Side-chain choices for a minibinder against a Bacillales ATP-grasp protein

A binder at this site has to cover nonpolar side chains that lie among charged groups and polar loops, and stripping water from those polar neighbours is costly unless they gain new partners. The target is an ATP-grasp domain-containing protein from Bacillales, and the binder is a helical miniprotein of 81 residues. All structures and outcomes described here come from a model's predictions, and none was measured in an experiment.

Target sequence: MIKKTLGYLGILATPSTKYHPFPEKSFYAYLCQAGIRIGLPVYVFLPTQINFVTRTVIGYQYTKQKKWIKRRFPFPTFVYDRLSNRKKYETQIRKLKNDPSITFLGHVLGDKLKNHNLLIQHAGLAAYMPETELVTSLQVIKNMLDKYDAVVIKPMRNSLGIGVMKITSKQGSHRVEGRDFKNKIFYRKFSNRTALLLWLRNQFSVKMIAQPYLELSTPEGIPFDIRVLVQKNGQGEWVETGRAIRAGVVNGLTSNLCGGGKAHSCKPFLNKYFTEEQLQKIYSDIEYIVKELPPFLESKHGRLVELGIDIGVDRGGKVWLIEVNSKPGRASFRRIENSTYYRDVRLNPLRYTHYLAQLRKGR

Starting binder: DDDDLLEDEAFESFQKRFLKKVSKLSEKYNLPQKYLAKFYEKNYDYIKKFQKHFIKEEVNEFLEEIEKEVKKYDKKKKAKQ

The predicted pose of the binder on its target:
């Protein structure tokens, strides 16, 4: 028997033609069923199905009979924002966010470069951030090549790996490996650094950033990262819900991590490549990031509900904070042994919603 | 999200169609590297959007709009000659 006690958790989903009406159905169904058990009903809705006049939505709910039903629901009290197509639905999102009766579980982080610049302001976290410079002149590149054996230059607004260049300039070896804007891989050798730099000057027609090239791969050349998922729990506290190695295929040009690769348990994977002394430092560094990062980002962005933290480890065992995501996926945890991770990574958004609902009720 | 298998499938489908379309337009209109660099910068938000989610009609509309954008550039280029 469903009771009207705490209001609805509405999952704002992304419309999908291929996975009509929305992707992630098994995850959302799991939340719907868990919501029944705790007296916090859950439905899924799309930005195209909101009636702001009647304050209702056309929503989808997974029932005890293991079927999706479609019906009209009142506006949700809480919104779990899973929408990716934000530009097309900007007006609908704005209206929902401005509605004082609606609480979003977490804000989005926004532009990744802006978050990088925030993180370098934190005295402890800055140590894990790769040096990143806007390429305002060839001198920026020259200075970085004086510090590092290899430098990556890429568009500030980079997509698909287009326009990325890896530059090596040391001890008589001066070369560029890149993917040009026609999506062609190229290799160029130069007789000296000056010739390389002059060639580079003609390659910049958009804003570019420069970073040291980080060797974030196994000795066999397999790129990997550590995805750490942190979430607010049913007590409103940040907890590490899980971590996994994501190992991809070699992308030859960049230290990019390939999504959709294989997921592995951290300890067995890392034990192959690092000494016990290195591992202790790696884990200590990750523990520091996991502790410090979420409250710092909340101090800048307001309420957050979960973060996917992508951590790189170079050949020497140094830890790098590569990326932070406010809408992390759960797929990496599905195949890892000890299914406790996979249950908790899915349930914690609902548990946090219940926590927020109890606070709202107590007032 | 970025680890979701469904999102990975949408990314592959969009990526193949988009890069094929841009390659054809680049050849047809002899687009220089400088133009293409700005083209990718301008369309960054749409590319990121469709990398995560494939919505057939929206992708088709986007591919039509980029063709119109390229044609407009070519027309302006010829008018300056």
């Amino acid at each position: 028997m469903i009771k009207k006690t705490l209001g609805y958790l509405g999952i704002l989903a992304t419309p999908s033609t291929k996975y009509h009406p929305f992707p992630e159905k098994s995850f959302y169904a799991y939340l719907c069923q868990a919501g029944i058990r705790i007296g916090l009903p859950v439905y899924v809705f799309l930005p195209t199905q909101i009636n702001f006049v009647t304050r209702t939505v056309i929503g989808y709910q997974y029932t005890k009979q293991k079927k999706w039903i479609k019906r009209r629901f009142p506006f949700p009290t809480f919104v779990y924002d899973r929408l990716s197509n934000r530009k097309k639905y900007e007006t609908q999102i704005r209206k929902l966010k401005n509605d004082p009766s609606i609480t979003f579980l977490g804000h989005v982080l926004g532009d990744k470069l802006k978050n990088h610049n925030l993180l370098i302001q934190h005295a402890g976290l800055a140590a894990y951030m790769p040096e990143t410079e806007l390429v305002t002149s060839l001198q920026v590149i020259k200075n970085m090549l004086d510090k590092y054996d290899a430098v990556v230059i890429k568009p500030m607004r980079n997509s698909l790996g287009i326009g990325v260049m890896k530059i090596t300039s040391k001890q008589g070896s001066h070369r560029v490996e890149g993917r040009d804007f026609k999506n062609k891989i190229f290799y160029r050798k130069f007789s000296n650094r000056t010739a390389l730099l002059l060639w580079l000057r003609n390659q910049f027609s958009v804003k570019m950033i420069a970073q040291p090239y980080l060797e974030l791969s196994t000795p066999e050349g397999i790129p990997f990262d550590i995805r750490v998922l942190v979430q607010k729990n049913g007590q409103g506290e940040w907890v590490e819900t899980g971590r996994a190695i994501r190992a991809g295929v070699v992308n030859g040009l960049t230290s990019n991590l390939c999504g959709g690769g294989k997921a592995h348990s951290c300890k067995p994977f890392l034990n192959k490549y690092f000494t016990e002394e290195q591992l202790q430092k790696i884990y200590s560094d990750i523990e520091y990031i996991v502790k410090e990062l979420p409250p710092f980002l909340e101090s800048k962005h307001g309420r957050l509900v979960e973060l996917g933290i992508d951590i790189g480890v170079d050949r020497g065992g140094k830890v790098w904070l590569i990326e932070v995501n406010s809408k992390p996926g759960r797929a990496s945890f599905r195949r890892i042994e000890n299914s406790t991770y996979y249950r908790d990574v899915r349930l914690n958004p609902l548990r946090y919603t219940h926590y927020l609902a109890q606070l709202r009720k107590g007032r | 999200d970025d680890d979701d298998l469904l999102e990975d499938e949408a990314f592959e489908s969009f990526q193949k169609r988009f890069l094929k379309k841009v390659s054809k337009l680049s050849e047809k209109y002899n687009l220089p590297q400088k133009y293409l660099a700005k083209f990718y910068e301008k369309n960054y938000d749409y590319i990121k959007k469709f990398q995560k989610h494939f919505i057939k009609e929206e992708v088709n509309e986007f591919l039509e709009e980029i063709e119109k954008e390229v044609k407009k550039y070519d027309k302006k280029k010829k008018a300056k000659q």

Each candidate makes one or two replacements in the template, meaning the best binder so far.

The first candidate carries K38D in helix 2, where the lysine only grazes target S205 and V206. The replacement is predicted to be very harmful. Aspartate grazes the same residues, but the binder shifts, bringing its D4 against target A331. Reversing the charge may upset longer-range electrostatics, though the local contacts do not explain so large a loss.

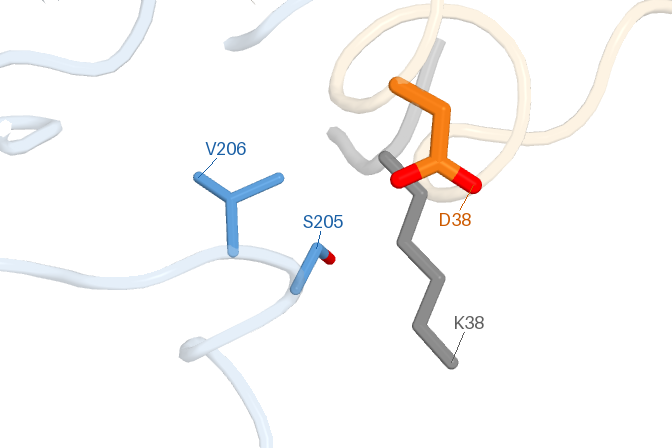
K38D beside target S205 and V206, with the old side chain gray, the new one orange and target residues blue. Here and below, any dashes link polar atoms that lie close in one sampled model; some don't hold up in repeat predictions, and the text doesn't count them.

The next candidate combines Q33M and Y44I in helix 2. Binder Q33 hydrogen-bonds to target D180 and the backbone of F181, while binder Y44 lies against target R157, N158 and S159. Together the replacements are predicted to be severely damaging, and the binder cannot be placed reliably. Methionine cannot reproduce the amide's hydrogen bonds and isoleucine lacks the ring's broad face, so either could be responsible.

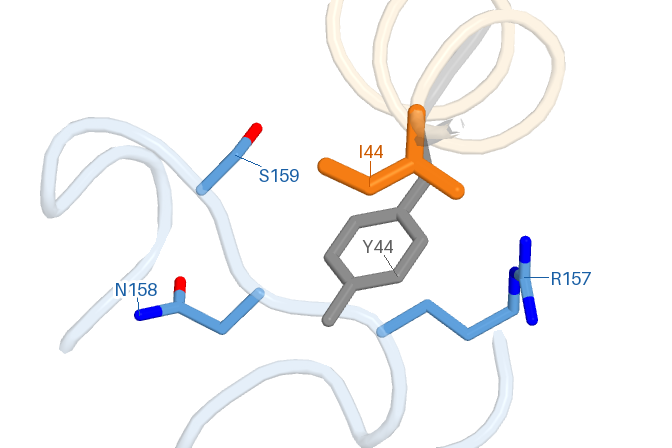
Y44I, laid onto the template's pose, with target R157, N158 and S159.

F18D and K49I alter a helix 1 phenylalanine that rests on target L160 and a helix 2 lysine that rests on target N85. This pair is predicted to be very harmful, leaving no dependable pose. A carboxylate beside a leucine is a plausible cause, but this candidate cannot separate the two replacements.

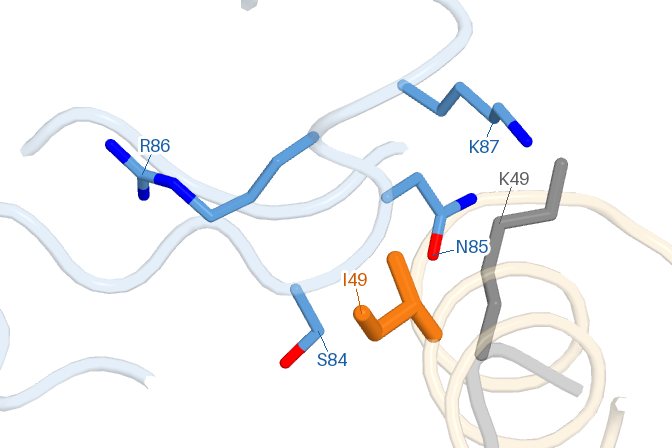
K49I, laid onto the template's pose, with target S84, N85, R86 and K87.

K49Y changes that same lysine beside target N85, this time alone. It is predicted to be helpful, and the candidate becomes the template. Tyrosine keeps the contact with N85 while the binder settles into a shifted pose. Its rigid ring may offer this polar loop a better surface than a flexible lysine does.

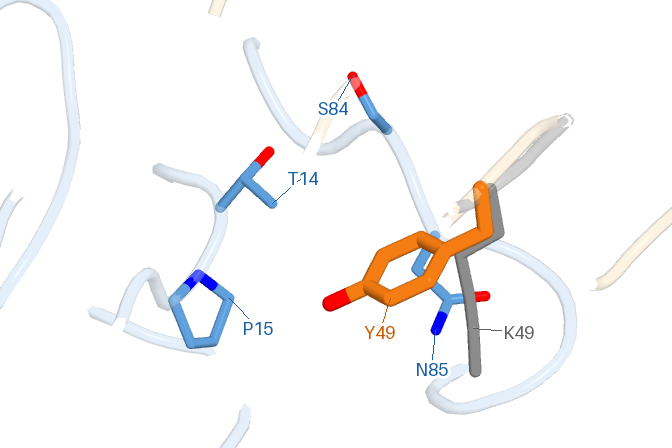
K49Y with target T14, P15, S84 and N85.

In helix 1, D8R replaces an aspartate that lightly brushes target G259 and G260. The prediction is that this is harmful, so D8 stays. Arginine just reaches target G261, and binder I55 picks up target T17. Positive charge may be unwelcome here, since target R334 and R335 lie in the same region.

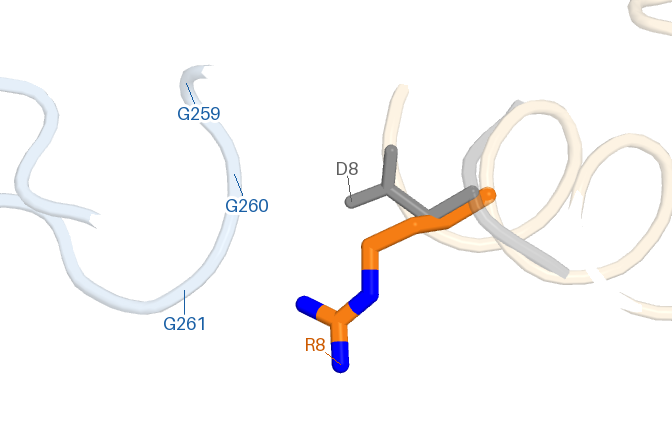
D8R near target G259, G260 and G261.

F18T revisits the phenylalanine on target L160. The replacement is predicted to be severely damaging. Threonine finds no lasting partner, the pose moves, binder Q15 and Q51 both leave L160, and binder Y49 leaves target N85. The large nonpolar ring probably seats the binder around this leucine, a reading that also fits the candidate containing F18D.

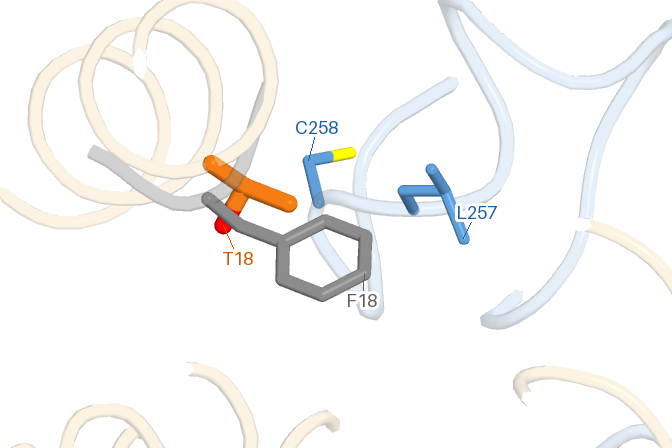
F18T, with the old binder laid onto the new pose, near target L257 and C258.

Binder A37, in helix 2, nestles against target F181 and V206. Replacing it, as A37M, is predicted to be very harmful, and no trustworthy pose emerges. Both side chains are nonpolar, so size is the likely problem: a methyl group fits where methionine would force the surfaces apart.

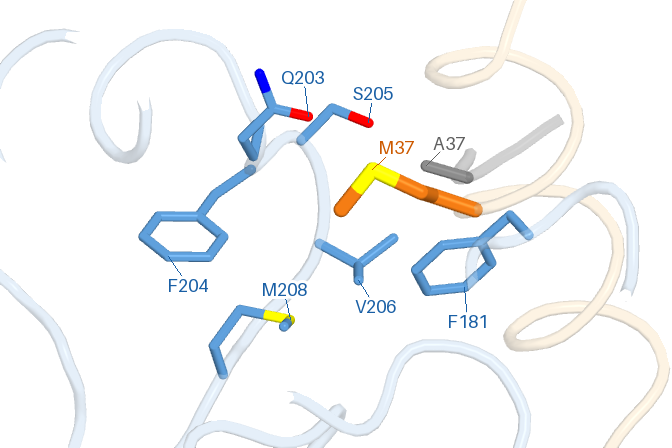
A37M among target F181, F204, S205, V206 and M208.

S13K in helix 1 and Y46E in helix 2 replace two residues with no persistent target contact. The combination is predicted to be advantageous, and both join K49Y in the template. Binder K13 still has no steady partner, and E46 only skims target N85. As the pose shifts, binder Y49 moves from target N85 to T14, while binder L6 and Q51 lose their packing on target Y19 and L160, respectively. The benefit may be indirect, through charge distribution or helix stability, and cannot be assigned to either replacement.

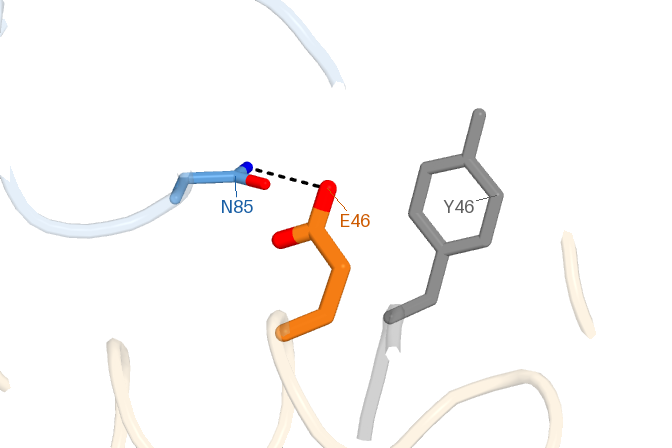
Y46E beside target N85.

L36F enlarges a helix 2 leucine lying against target F181 and K182. This is predicted to be damaging, and leucine is retained. Phenylalanine touches the same two residues, and contacts even appear elsewhere, including a hydrogen bond from the backbone of binder L31 to target K182. The contacts do not account for the loss, although the rigid ring may fit less comfortably.

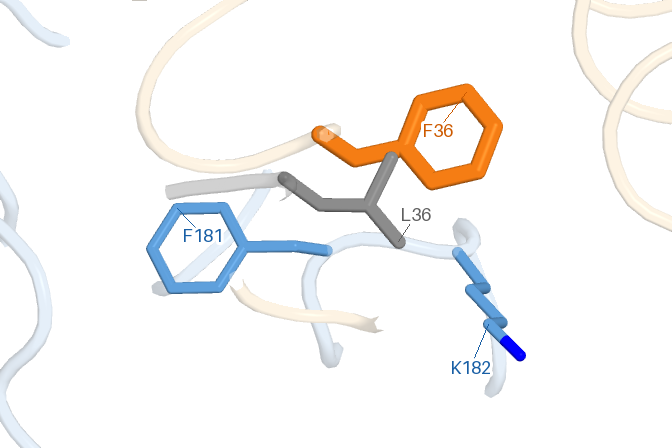
L36F with target F181 and K182.

Y40V shortens the helix 2 tyrosine that spans target L160, I162 and F181. It is predicted to be tolerated, with no clear gain, so the template stands. Valine keeps target L160 and meets N158 but gives up I162 and F181. New contacts elsewhere, such as a hydrogen bond from binder K52 to the backbone of target K327, may compensate.

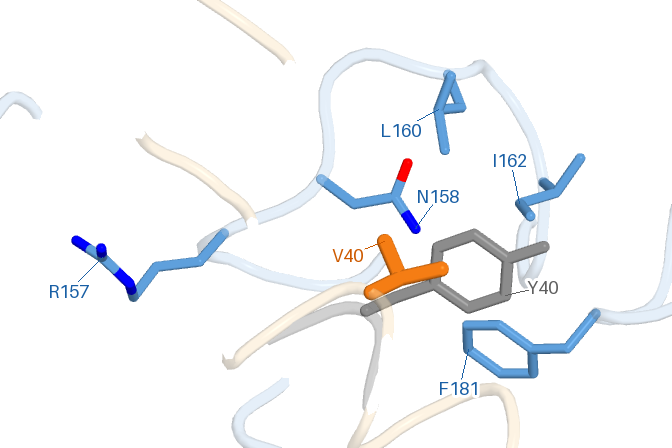
Y40V with target R157, N158, L160, I162 and F181.

Q15N removes one methylene from a helix 1 glutamine that leans on target L160. The shorter amide is predicted to be helpful and enters the template. Asparagine hardly reaches L160, while binder Y49, H53 and I55 gain contacts with target P23, E24 and H20, respectively. Drawing a polar group back from the leucine may let the binder settle better along this other stretch of the target.

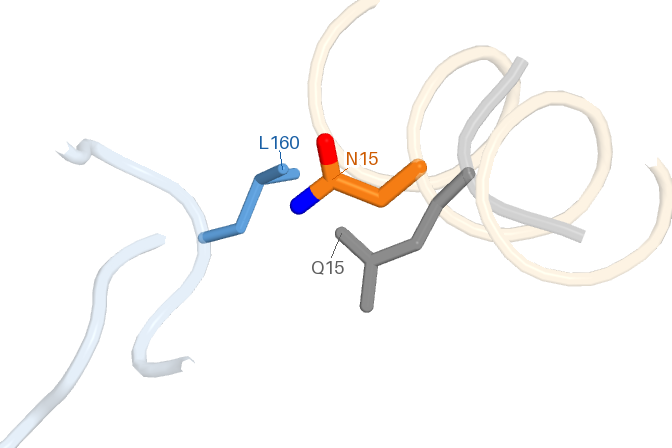
Q15N beside target L160.

Y40F takes the hydroxyl off the tyrosine covering target L160, I162 and F181. The change is predicted to be harmless but brings no advantage, and the template keeps tyrosine. Phenylalanine preserves the same contacts. Taken with Y40V, this suggests that the position needs some nonpolar surface, while neither the hydroxyl nor the ring is essential.

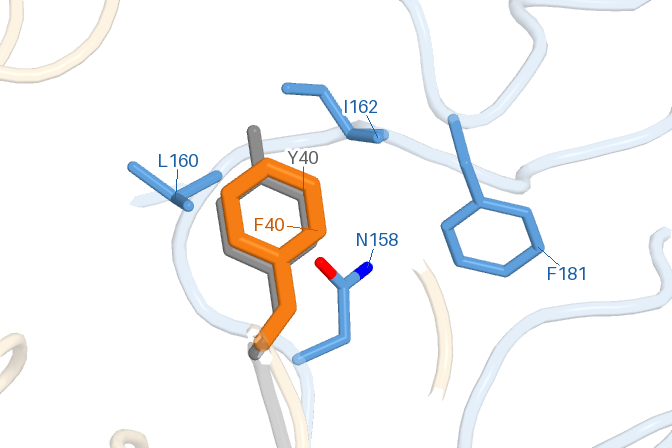
Y40F with target N158, L160, I162 and F181.

K34Y puts a ring in place of the helix 2 lysine that lies along target S205. It is predicted to be harmful and is not carried forward. Tyrosine makes only glancing contact with S205. Binder H53 gains a hydrogen bond to target S84, but binder F11, K48 and Y49 lose target G260, S159 and P23, respectively. The flexible lysine may suit this edge better, letting the rest of the interface stay seated.

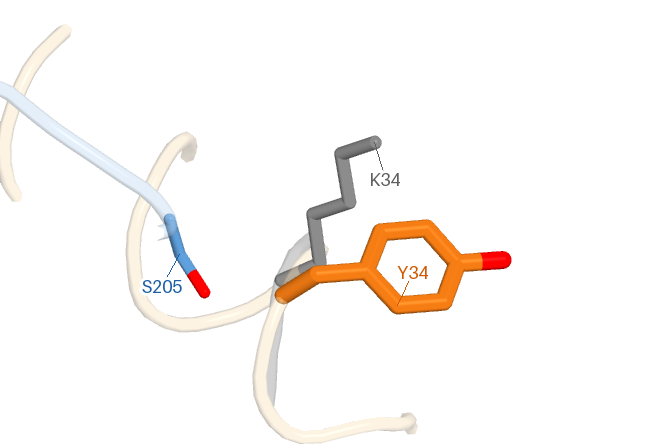
K34Y beside target S205.

L6W and L19N change a loop leucine touching target R334 and a helix 1 leucine touching target L160. Jointly they are predicted to be tolerated, ranking about level with the template, which is kept. Tryptophan spreads over target A331, S332, R334 and R335, whereas asparagine only brushes target L160, I162 and N183. A gain at one position could be cancelling a loss at the other, or both could be neutral.

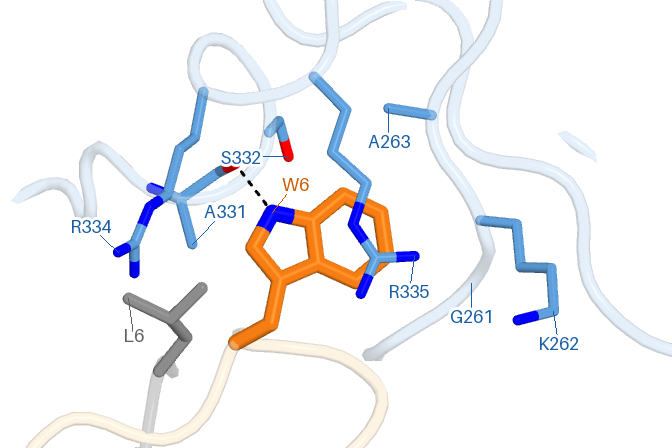
L6W with target A331, S332, R334 and R335.

The best design overall carries S13K, Q15N, Y46E and K49Y. It ranks far above the starting binder, and its interface is predicted with confidence.

Final binder: DDDDLLEDEAFEKFNKRFLKKVSKLSEKYNLPQKYLAKFYEKNYDEIKYFQKHFIKEEVNEFLEEIEKEVKKYDKKKKAKQ

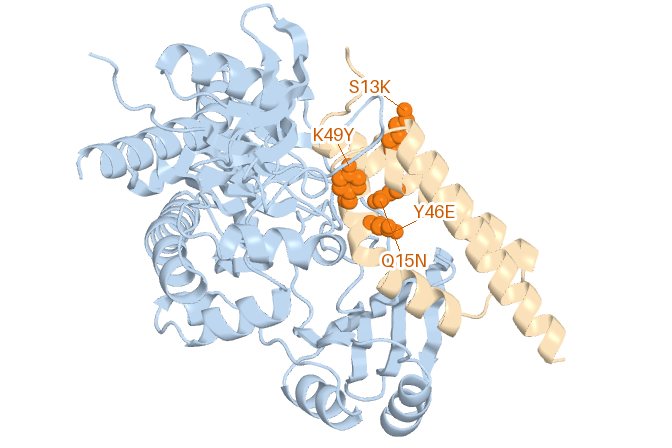
The final complex, with the target pale blue, the binder pale orange and side chains that differ from the start as orange spheres.

The predictions favor a binder that covers target L160, I162, F181 and V206 with nonpolar side chains of well-matched size. On the binder, that means a large hydrophobic residue such as phenylalanine at 18, a small one at 37 and leucine over phenylalanine at 36, while 40 accepts tyrosine, phenylalanine or valine. Polar contacts surround this core in the final model: binder Q33 hydrogen-bonds to target D180, binder Y44 and D45 respectively pack against and form a salt bridge with target R157, and binder D8 and E9 pair with target R335. Of these, only D8 is tested alone.

At the binder's edges, the predictions favor tyrosine at 49, the shorter amide at 15, lysine at 34, and K13 together with E46. They disfavor a small polar residue at 18, added bulk at 36 or 37, and charge reversal at 8 or 38. Extra contacts alone are a poor guide, since several candidates gain them and still rank lower.